The target is a bacterial HIT domain-containing protein, a member of the histidine triad family. Its binding site combines a largely nonpolar stretch of helix and loop with neighboring strands and loops that mix greasy and charged side chains.

Target sequence: MDCVFCDRSQFEERLCGETKDFWIIATLGQITDGGYVLLAPKRHVECVGAMRKKEVELLGDLAVKTFEANLVEYGIAPGIVFEHGIVGQTVKHAHLHIVPAIEIITQRILDNFYKNDVDCVVSLSDLRNLYRKRKQPYLLWEDLWGMRVMWNPSAPPQYLRIVVAEALGRPERANWRNMDSELDKKLWSETVKRLKPYFK

The starting design, an 86-residue minibinder: VDKRKLQFEFLDASFDIRYIYYKIIKKGLPKDKEVEEDLKEVEELYIKVHQHLRKGKSEENLEKVDKELEELKELLKKIKKKYIKK

This is the structural model for those sequences.
């Protein structure tokens, strides 16, 4: 078993919904008090930048639908969006993180990796176009300050989860294995329950 | 005043703010004092609207949020005019 996102049984209980091409999954390690989901293509592809043009466009549409659901159910959207584009990636299958939190993470990331190239983008399609040219690992994130791609930083595994957890004052939630398992299960179970009606 | 309508107007404002940052702060985080002060004002008002929108459904609260959201929209129009060409 090499990829958990290629085996539905690995996330069946946390499945909020699906489209033709994507899974909507409540993540293990709910850094927020619910509403944190992963958008993952059903097709095995390494990162969002490597997806097909149509797939990226559909992923963008799904992200907006997810924002609308989270706004109604959790009161925060779009929040923070991010992806470990190979950098810091522990599961080598694209998954976009949708986090209902208002915190701004950009300054910390830029300070941590001040020597790395950064591009500002307005869409996941822009990310795809840049990735096809650069073919480099990246960090993708969006907060209130907009969406950015940082190329080839030497970031540790799950760096962006760590940044988000610390920004929320919840460093103990950065690694789902360290989280109170009963609390986490309560949060992702409620996320599934509340978001399922929005994804048919 | 309808909470759901205000929620969606707030979502539209958050997209607008992100677009403004994209247009003003291209590749990094430029350190221009006037830009920083204007964007700080946006952030403060955005957070204020966010906090009040979450407080509940009373008509008094929703009217307050509606007014603050209009203030935010006017601020965003001012900033677009100042920094972004049509």
């Amino acid at each position: 078993m090499d990829c958990v996102f290629c085996d539905r049984s690995q996330f069946e209980e946390r499945l909020c919904g699906e489209t033709k091409d994507f899974w909507i999954i409540a993540t293990l390690g709910q850094i927020t008090d619910g509403g944190y989901v992963l958008l993952a293509p059903k097709r095995h592809v390494e990162c969002v930048g490597a997806m097909r043009k149509k797939e990226v466009e559909l992923l963008g549409d799904l992200a907006v639908k997810t924002f609308e659901a989270n706004l109604v159910e959790y009161g925060i959207a779009p929040g923070i969006v991010f992806e470990h584009g190979i950098v810091g990636q522990t599961v080598k299958h694209a998954h976009l993180h949708i986090v209902p939190a208002i915190e701004i993470i950009t300054q910390r990331i830029l300070d941590n990796f001040y020597k790395n190239d950064v591009d500002c983008v307005v869409s996941l399609s822009d990310l795809r176009n840049l990735y096809r040219k650069r073919k480099q690992p990246y960090l993708l994130w969006e907060d209130l300050w907009g969406m950015r791609v940082m190329w080839n930083p030497s970031a540790p595994p799950q760096y962006l989860r760590i940044v988000v957890a610390e920004a929320l004052g919840r460093p103990e939630r950065a690694n789902w294995r360290n989280m109170d398992s009963e609390l986490d299960k309560k949060l992702w179970s409620e996320t599934v329950k509340r978001l399922k009606p929005y994804f048919k | 005043v309808d909470k759901r309508k205000l929620q969606f107007e707030f979502l539209d404002a958050s997209f607008d703010i992100r677009y403004i940052y994209y247009k003003i702060i291209k590749k990094g985080l430029p350190k221009d004092k006037e830009v920083e002060e204007d964007l700080k004002e946006v952030e403060e008002l955005y957070i204020k609207v966010h906090q009040h929108l979450r407080k509940g459904k009373s008509e008094e609260n929703l009217e307050k949020v509606d007014k603050e959201l209009e203030e935010l929209k006017e601020l965003l129009k001012k900033i677009k005019k100042k920094y972004i060409k049509k």

All structures and binding effects here come from computation rather than experiment.

The binder's first helix runs from the target's Leu71 and Val72, past Pro78, to Leu144 and Trp145. A loop follows, and the second helix lies against target Ile76, Ile102 and Ile104. Replacements are always in the binder, and each mutant is built on and compared with the reference, the best design so far.

Problem: What does Ile17Pro do in the first helix?

Solution: Predicted affinity is lower. Proline touches target Leu144 as isoleucine did, but the binder's Arg18 loses target Asp143, while a few contacts form elsewhere. Proline lacks the backbone NH needed for helical hydrogen bonding, so it probably strains this part of the helix.

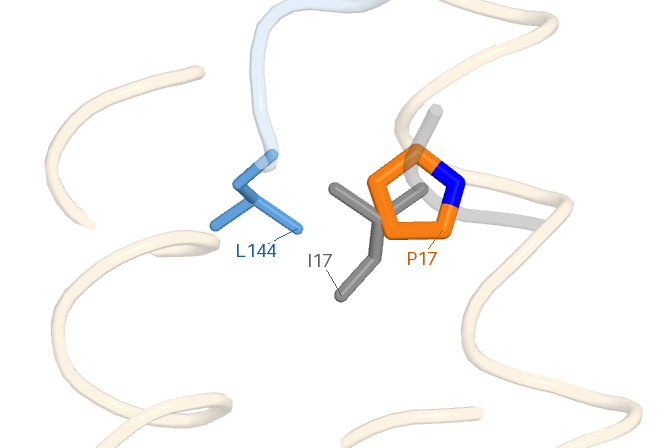
Ile17Pro beside target Leu144, with the old side chain in gray, the new one in orange and target residues in blue. Only one of the repeated predictions is pictured each time, with dashes for its possible hydrogen bonds; a bond that most other predictions lack is treated as absent in the text.

Problem: How does Arg4Lys + Lys27His + Tyr46Asn compare?

Solution: Predicted affinity is about the same. Lys4 gives up arginine's contact with target Val72, loop position 27 still only grazes the target, and Asn46 keeps tyrosine's contact with target Leu144. New contacts elsewhere may offset the loss, though the three effects cannot be separated.

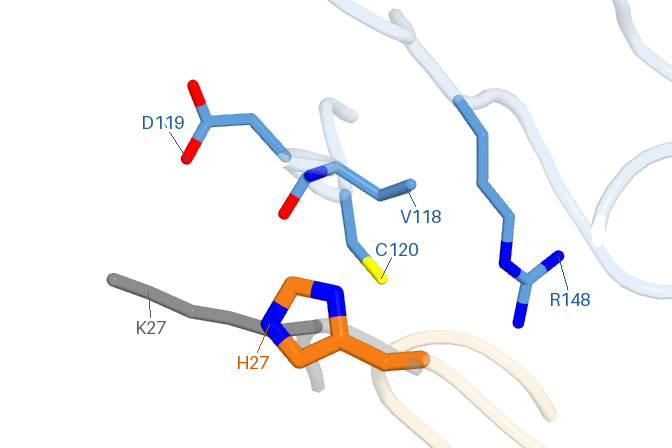
Lys27His with target Val118, Asp119, Cys120 and Arg148.

Problem: What follows from Phe15Ile, an exchange of one hydrophobic residue for another?

Solution: The mutant has lower predicted affinity. Phe15, on the first helix, rests against target Phe67 and Pro78, whereas isoleucine only brushes Pro78. A shorter, branched side chain apparently cannot span this patch as the flat ring does.

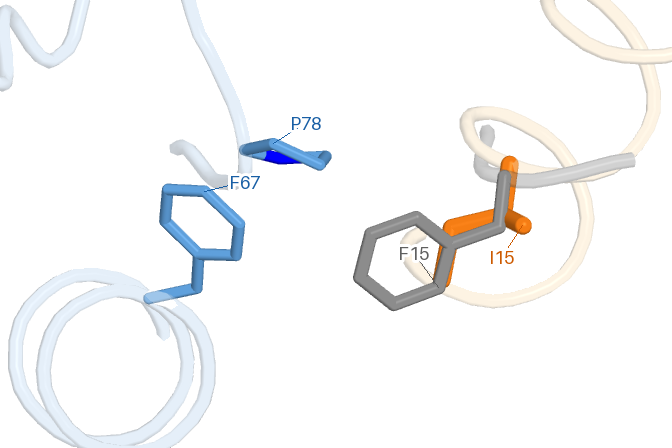
Phe15Ile with target Phe67 and Pro78.

Problem: And Phe8His, two turns earlier?

Solution: Predicted affinity hardly moves. Phe8 lies against target Glu68 and Val72, while the smaller, more polar histidine finds no lasting partner. Contacts appear elsewhere, including a hydrogen bond from binder His50 to the backbone of target Gly75, and may compensate. The starting design stays the reference.

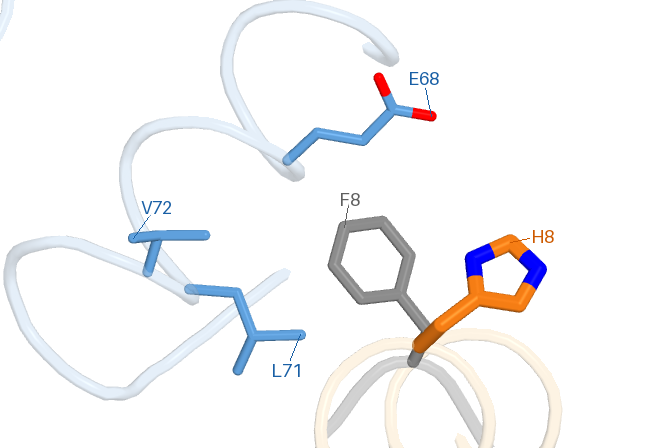
Phe8His with target Glu68, Leu71 and Val72.

Problem: What happens with Ser14Met, midway along the first helix?

Solution: Predicted affinity drops. Serine skims target Ala77 and Pro78, and methionine presses against Pro78. No contact is lost, so the contacts alone do not explain the result. The space may simply suit a small residue.

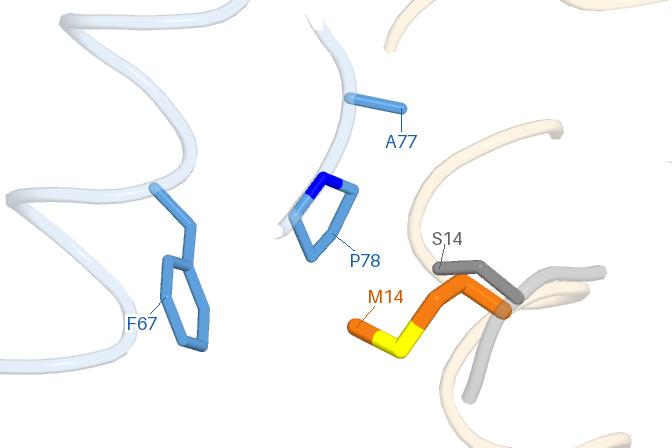
Ser14Met with target Phe67, Ala77 and Pro78.

Problem: What is the effect of Tyr21Asn, near the end of that helix?

Solution: There is little change in predicted affinity. Tyrosine lies against target Trp145 and hydrogen-bonds to it. Asparagine still touches Trp145 but bonds to the backbone of target Leu144, and binder Ile25 now reaches Trp145 too. One polar interaction seems able to stand in for another.

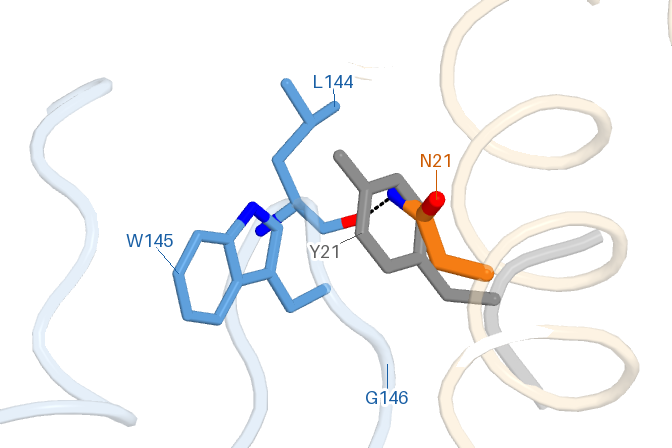
Tyr21Asn with target Leu144, Trp145 and Gly146.

Problem: How does Tyr46Met fare in the second helix?

Solution: It lowers predicted affinity. Both residues touch target Leu144, and the contacts offer no clear cause. Asparagine was tolerated here alongside other replacements, so we cannot conclude that the position needs a ring.

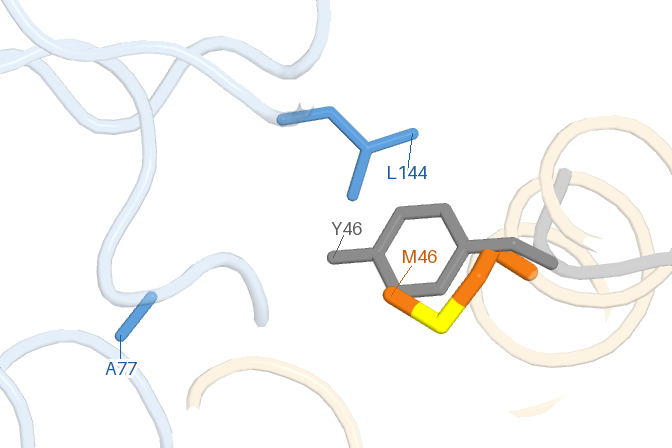
Tyr46Met with target Ala77 and Leu144.

Problem: What do we get from Arg4Lys + Ser14Asn + Lys31Arg?

Solution: Predicted affinity is far lower. Lys4 again loses target Val72, Asn14 meets target Pro78, and loop position 31 has no stable contact before or after. Arg4Lys appeared in a neutral mutant and methionine at 14 was unfavorable, so crowding at 14 is a reasonable suspect, though this combination cannot prove it.

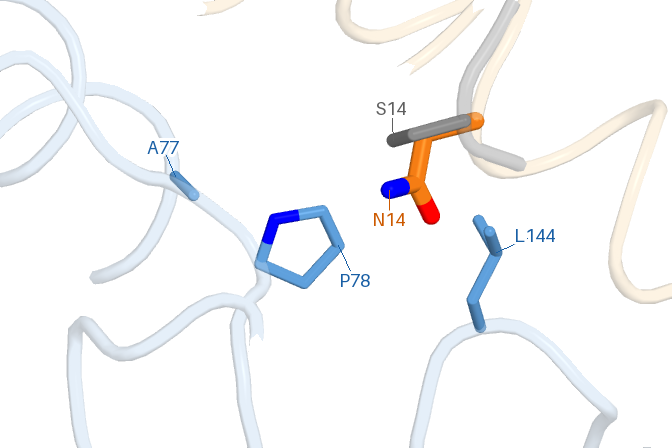
Ser14Asn with target Ala77, Pro78 and Leu144.

Problem: What does Ile47Phe do in the second helix?

Solution: Predicted affinity is higher. Isoleucine makes no lasting contact with the target, but phenylalanine reaches its Ile102, Ile104 and Leu144, and binder Tyr46 gains Ile102 as well. The larger ring probably covers a hydrophobic patch that was incompletely buried. This mutant becomes the reference.

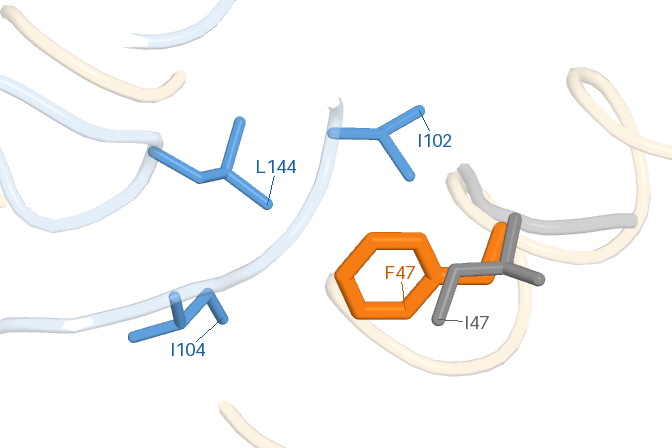
Ile47Phe with target Ile102, Ile104 and Leu144.

Problem: With Phe47 in place, what comes of Gln7Arg, early in the first helix?

Solution: The result is lower predicted affinity. In this reference, Gln7 touches target Leu71 and hydrogen-bonds to its backbone. Arginine touches Leu71 and Val72 but lacks that bond. Binder Arg4 and Phe8 both lose Val72, and Leu29 loses target Leu110. These losses plausibly outweigh new contacts at target Gly75.

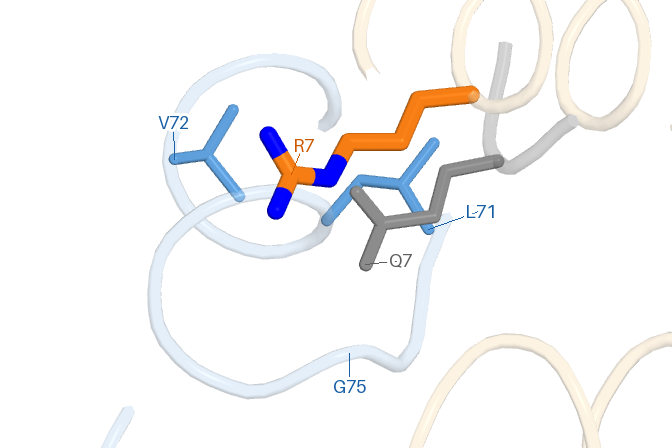
Gln7Arg with target Leu71, Val72 and Gly75.

Problem: What about Lys27Arg in the loop?

Solution: Predicted affinity holds steady. Here lysine forms a salt bridge with target Asp119. Arginine instead hydrogen-bonds to the backbone of target Asn116 and leans on Val118, apparently an even trade.

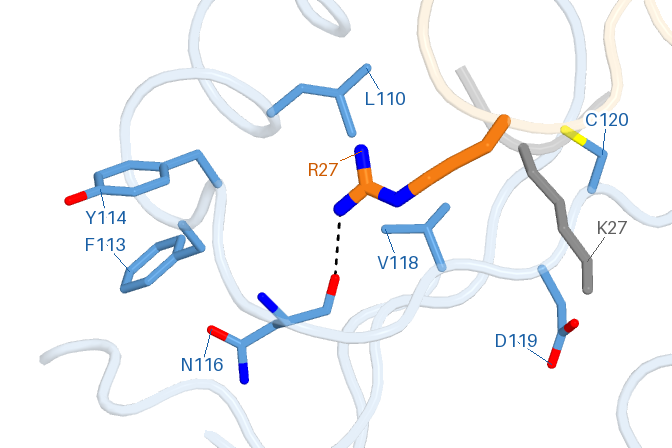
Lys27Arg with target Leu110, Phe113, Tyr114, Asn116, Val118, Asp119 and Cys120.

Problem: How does the first helix respond to Phe8Leu + Leu11Val + Arg18Lys?

Solution: Predicted affinity ends up far lower. Leu8 loses the ring's contacts with target Glu68, Leu71 and Val72, and Val11 scarcely reaches target Leu71, Ala77 and Pro78. Lys18 keeps the salt bridge to target Glu142 and the contact with Leu144, but loses Pro78, Asp143, Gly146 and the hydrogen bond to the Gly79 backbone. All three side chains shrink, probably loosening the helix's fit, and none can be blamed alone.

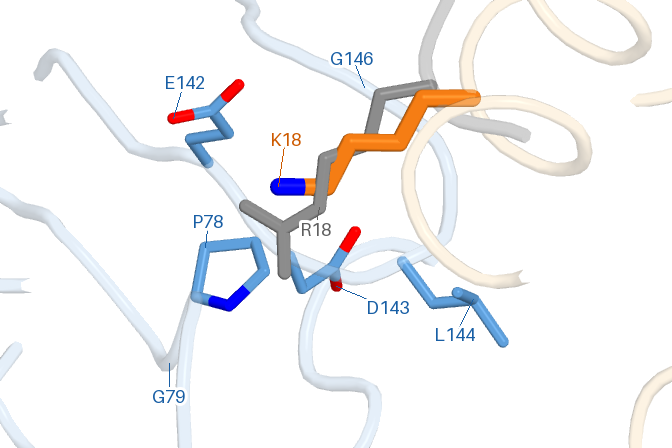
Arg18Lys with target Pro78, Gly79, Glu142, Asp143, Leu144 and Gly146.

Problem: What is the outcome of Leu11Met + Tyr21His + His50Phe?

Solution: This mutant has higher predicted affinity. Met11 keeps target Leu71 and Ala77 and trades Pro78 for Phe67. His21 stays against target Trp145 without tyrosine's hydrogen bond. Phe50, on the second helix, touches target Ile76 and Ile102 as histidine did. Methionine's reach and phenylalanine's nonpolar ring could both suit these greasy surfaces, but no replacement is tested alone. All three pass into the new reference.

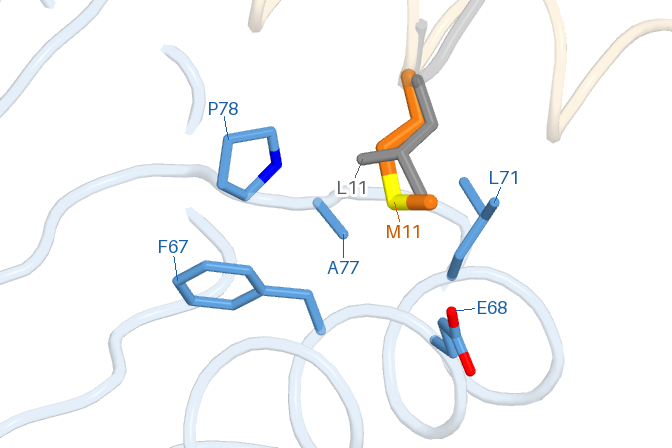
Leu11Met with target Phe67, Glu68, Leu71, Ala77 and Pro78.

Problem: What happens with Gln7Arg + Arg18Lys + Ile25Val?

Solution: Predicted affinity falls. Arg7 keeps target Leu71, and loop position 25 remains at the fringe, near target Arg148. Lys18 preserves the salt bridge to target Glu142 but again loses Pro78, Asp143 and the Gly79 hydrogen bond. The repeat suggests that arginine's broad guanidinium group supplies more than charge, although Arg18Lys is never isolated.

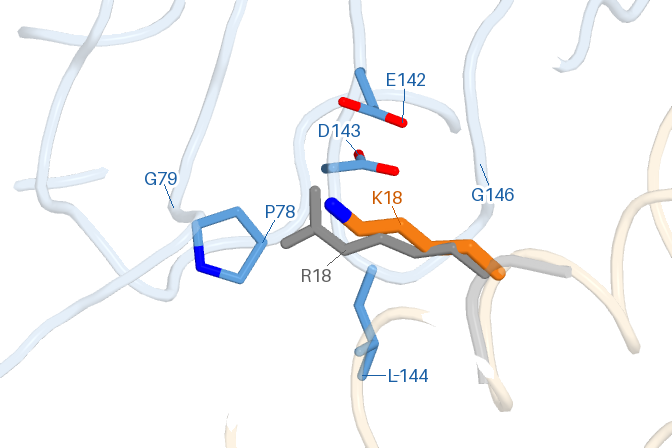
Arg18Lys with target Pro78, Gly79, Glu142, Asp143, Leu144 and Gly146.

Problem: What does Gln7Arg do by itself on this reference?

Solution: Predicted affinity is essentially unchanged. Both residues touch target Leu71, though binder Arg4 loses target Val72 and Phe47 loses Leu144. Gln7 has no backbone hydrogen bond to give up in this reference, which may explain why the replacement cost more earlier. The result also points to position 18 or 25 in the preceding mutant.

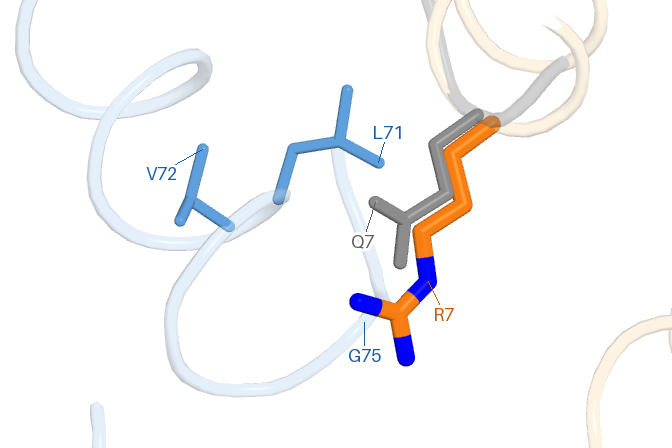
Gln7Arg with target Leu71, Val72 and Gly75.

Problem: What does the charge reversal Glu74Arg do in the binder's third helix?

Solution: It leaves predicted affinity about where it was. Neither side chain engages the target, so the charge presumably has little to act on.

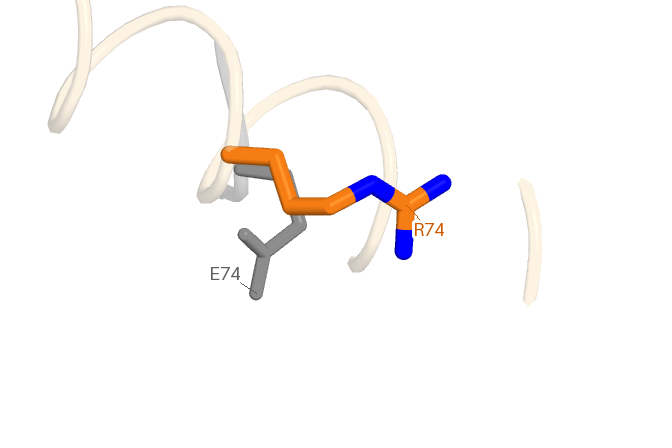
Glu74Arg, with no target residue near enough to draw.

Problem: And Lys48Gln, next to the binder's Phe47?

Solution: Predicted affinity is similar. Neither lysine nor glutamine holds a contact with the target. Successive helical residues point about 100 degrees apart, so the neighbor of an interface residue can miss the interface entirely.

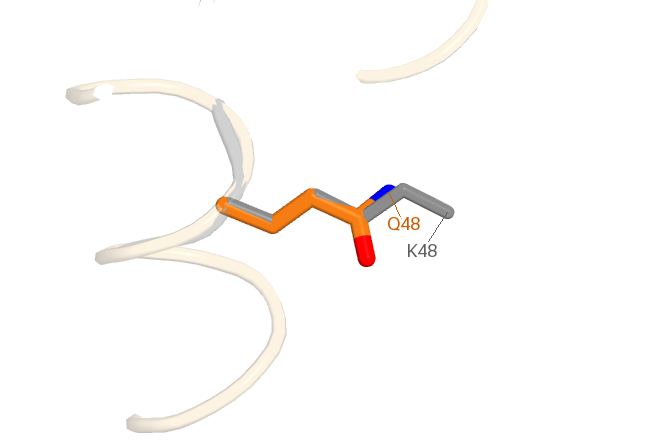
Lys48Gln, with no target residue within drawing range.

Problem: What follows from Lys55Glu, farther along the second helix?

Solution: No clear shift appears in predicted affinity. Position 55 has no stable target partner with either charge. Binder Tyr46 loses target Ile102, at no evident cost, and the reference stands.

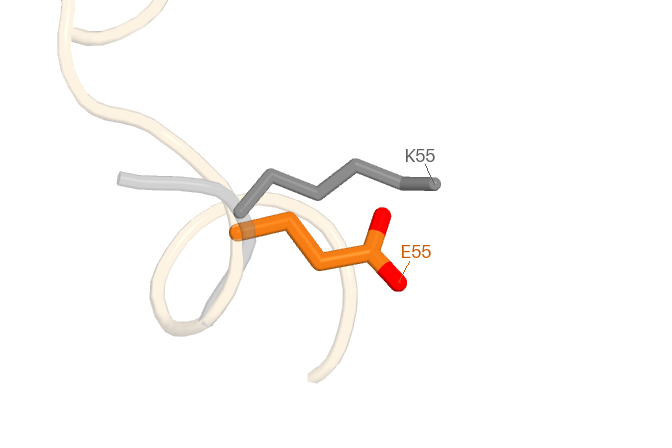
Lys55Glu, with no target residue close enough to show.

The best design overall is therefore Leu11Met + Tyr21His + Ile47Phe + His50Phe. Its predicted affinity is far higher than that of the start, and its interface is modelled with confidence.

Final sequence: VDKRKLQFEFMDASFDIRYIHYKIIKKGLPKDKEVEEDLKEVEELYFKVFQHLRKGKSEENLEKVDKELEELKELLKKIKKKYIKK

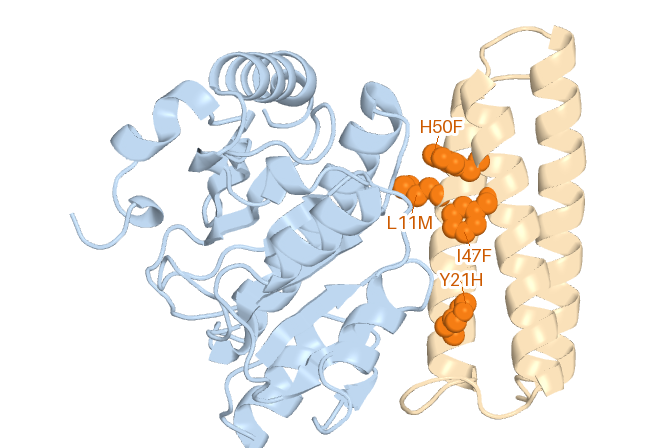
The whole final complex, with the target in pale blue, the binder in pale orange and side chains that differ from the start as orange spheres.

What does this target want from a binder? The predictions favor large nonpolar side chains over its hydrophobic patches. The clearest cases are Phe47 against target Ile102, Ile104 and Leu144, and Phe15 against target Phe67 and Pro78. Met11 by target Phe67 and Leu71, and Phe50 by target Ile76 and Ile102, fit the same pattern, though they are supported only jointly with His21. Among these, the predictions favor keeping Arg18, which pairs with target Glu142 and bonds to the Gly79 backbone.

Binder Tyr22 on target Cys120 to Val122, Gly28 bonded to target Arg148, and Glu43 bonded to target Trp145 complete the interface, but are untested. Positions 8, 21 and 27 accept some variety, and the replacements at 48, 55 and 74 make little difference.

The predictions argue against proline at 17, isoleucine at 15 and methionine at 46. They favor keeping a small serine at 14 and, more tentatively, avoiding a short side chain at 11 or lysine at 18.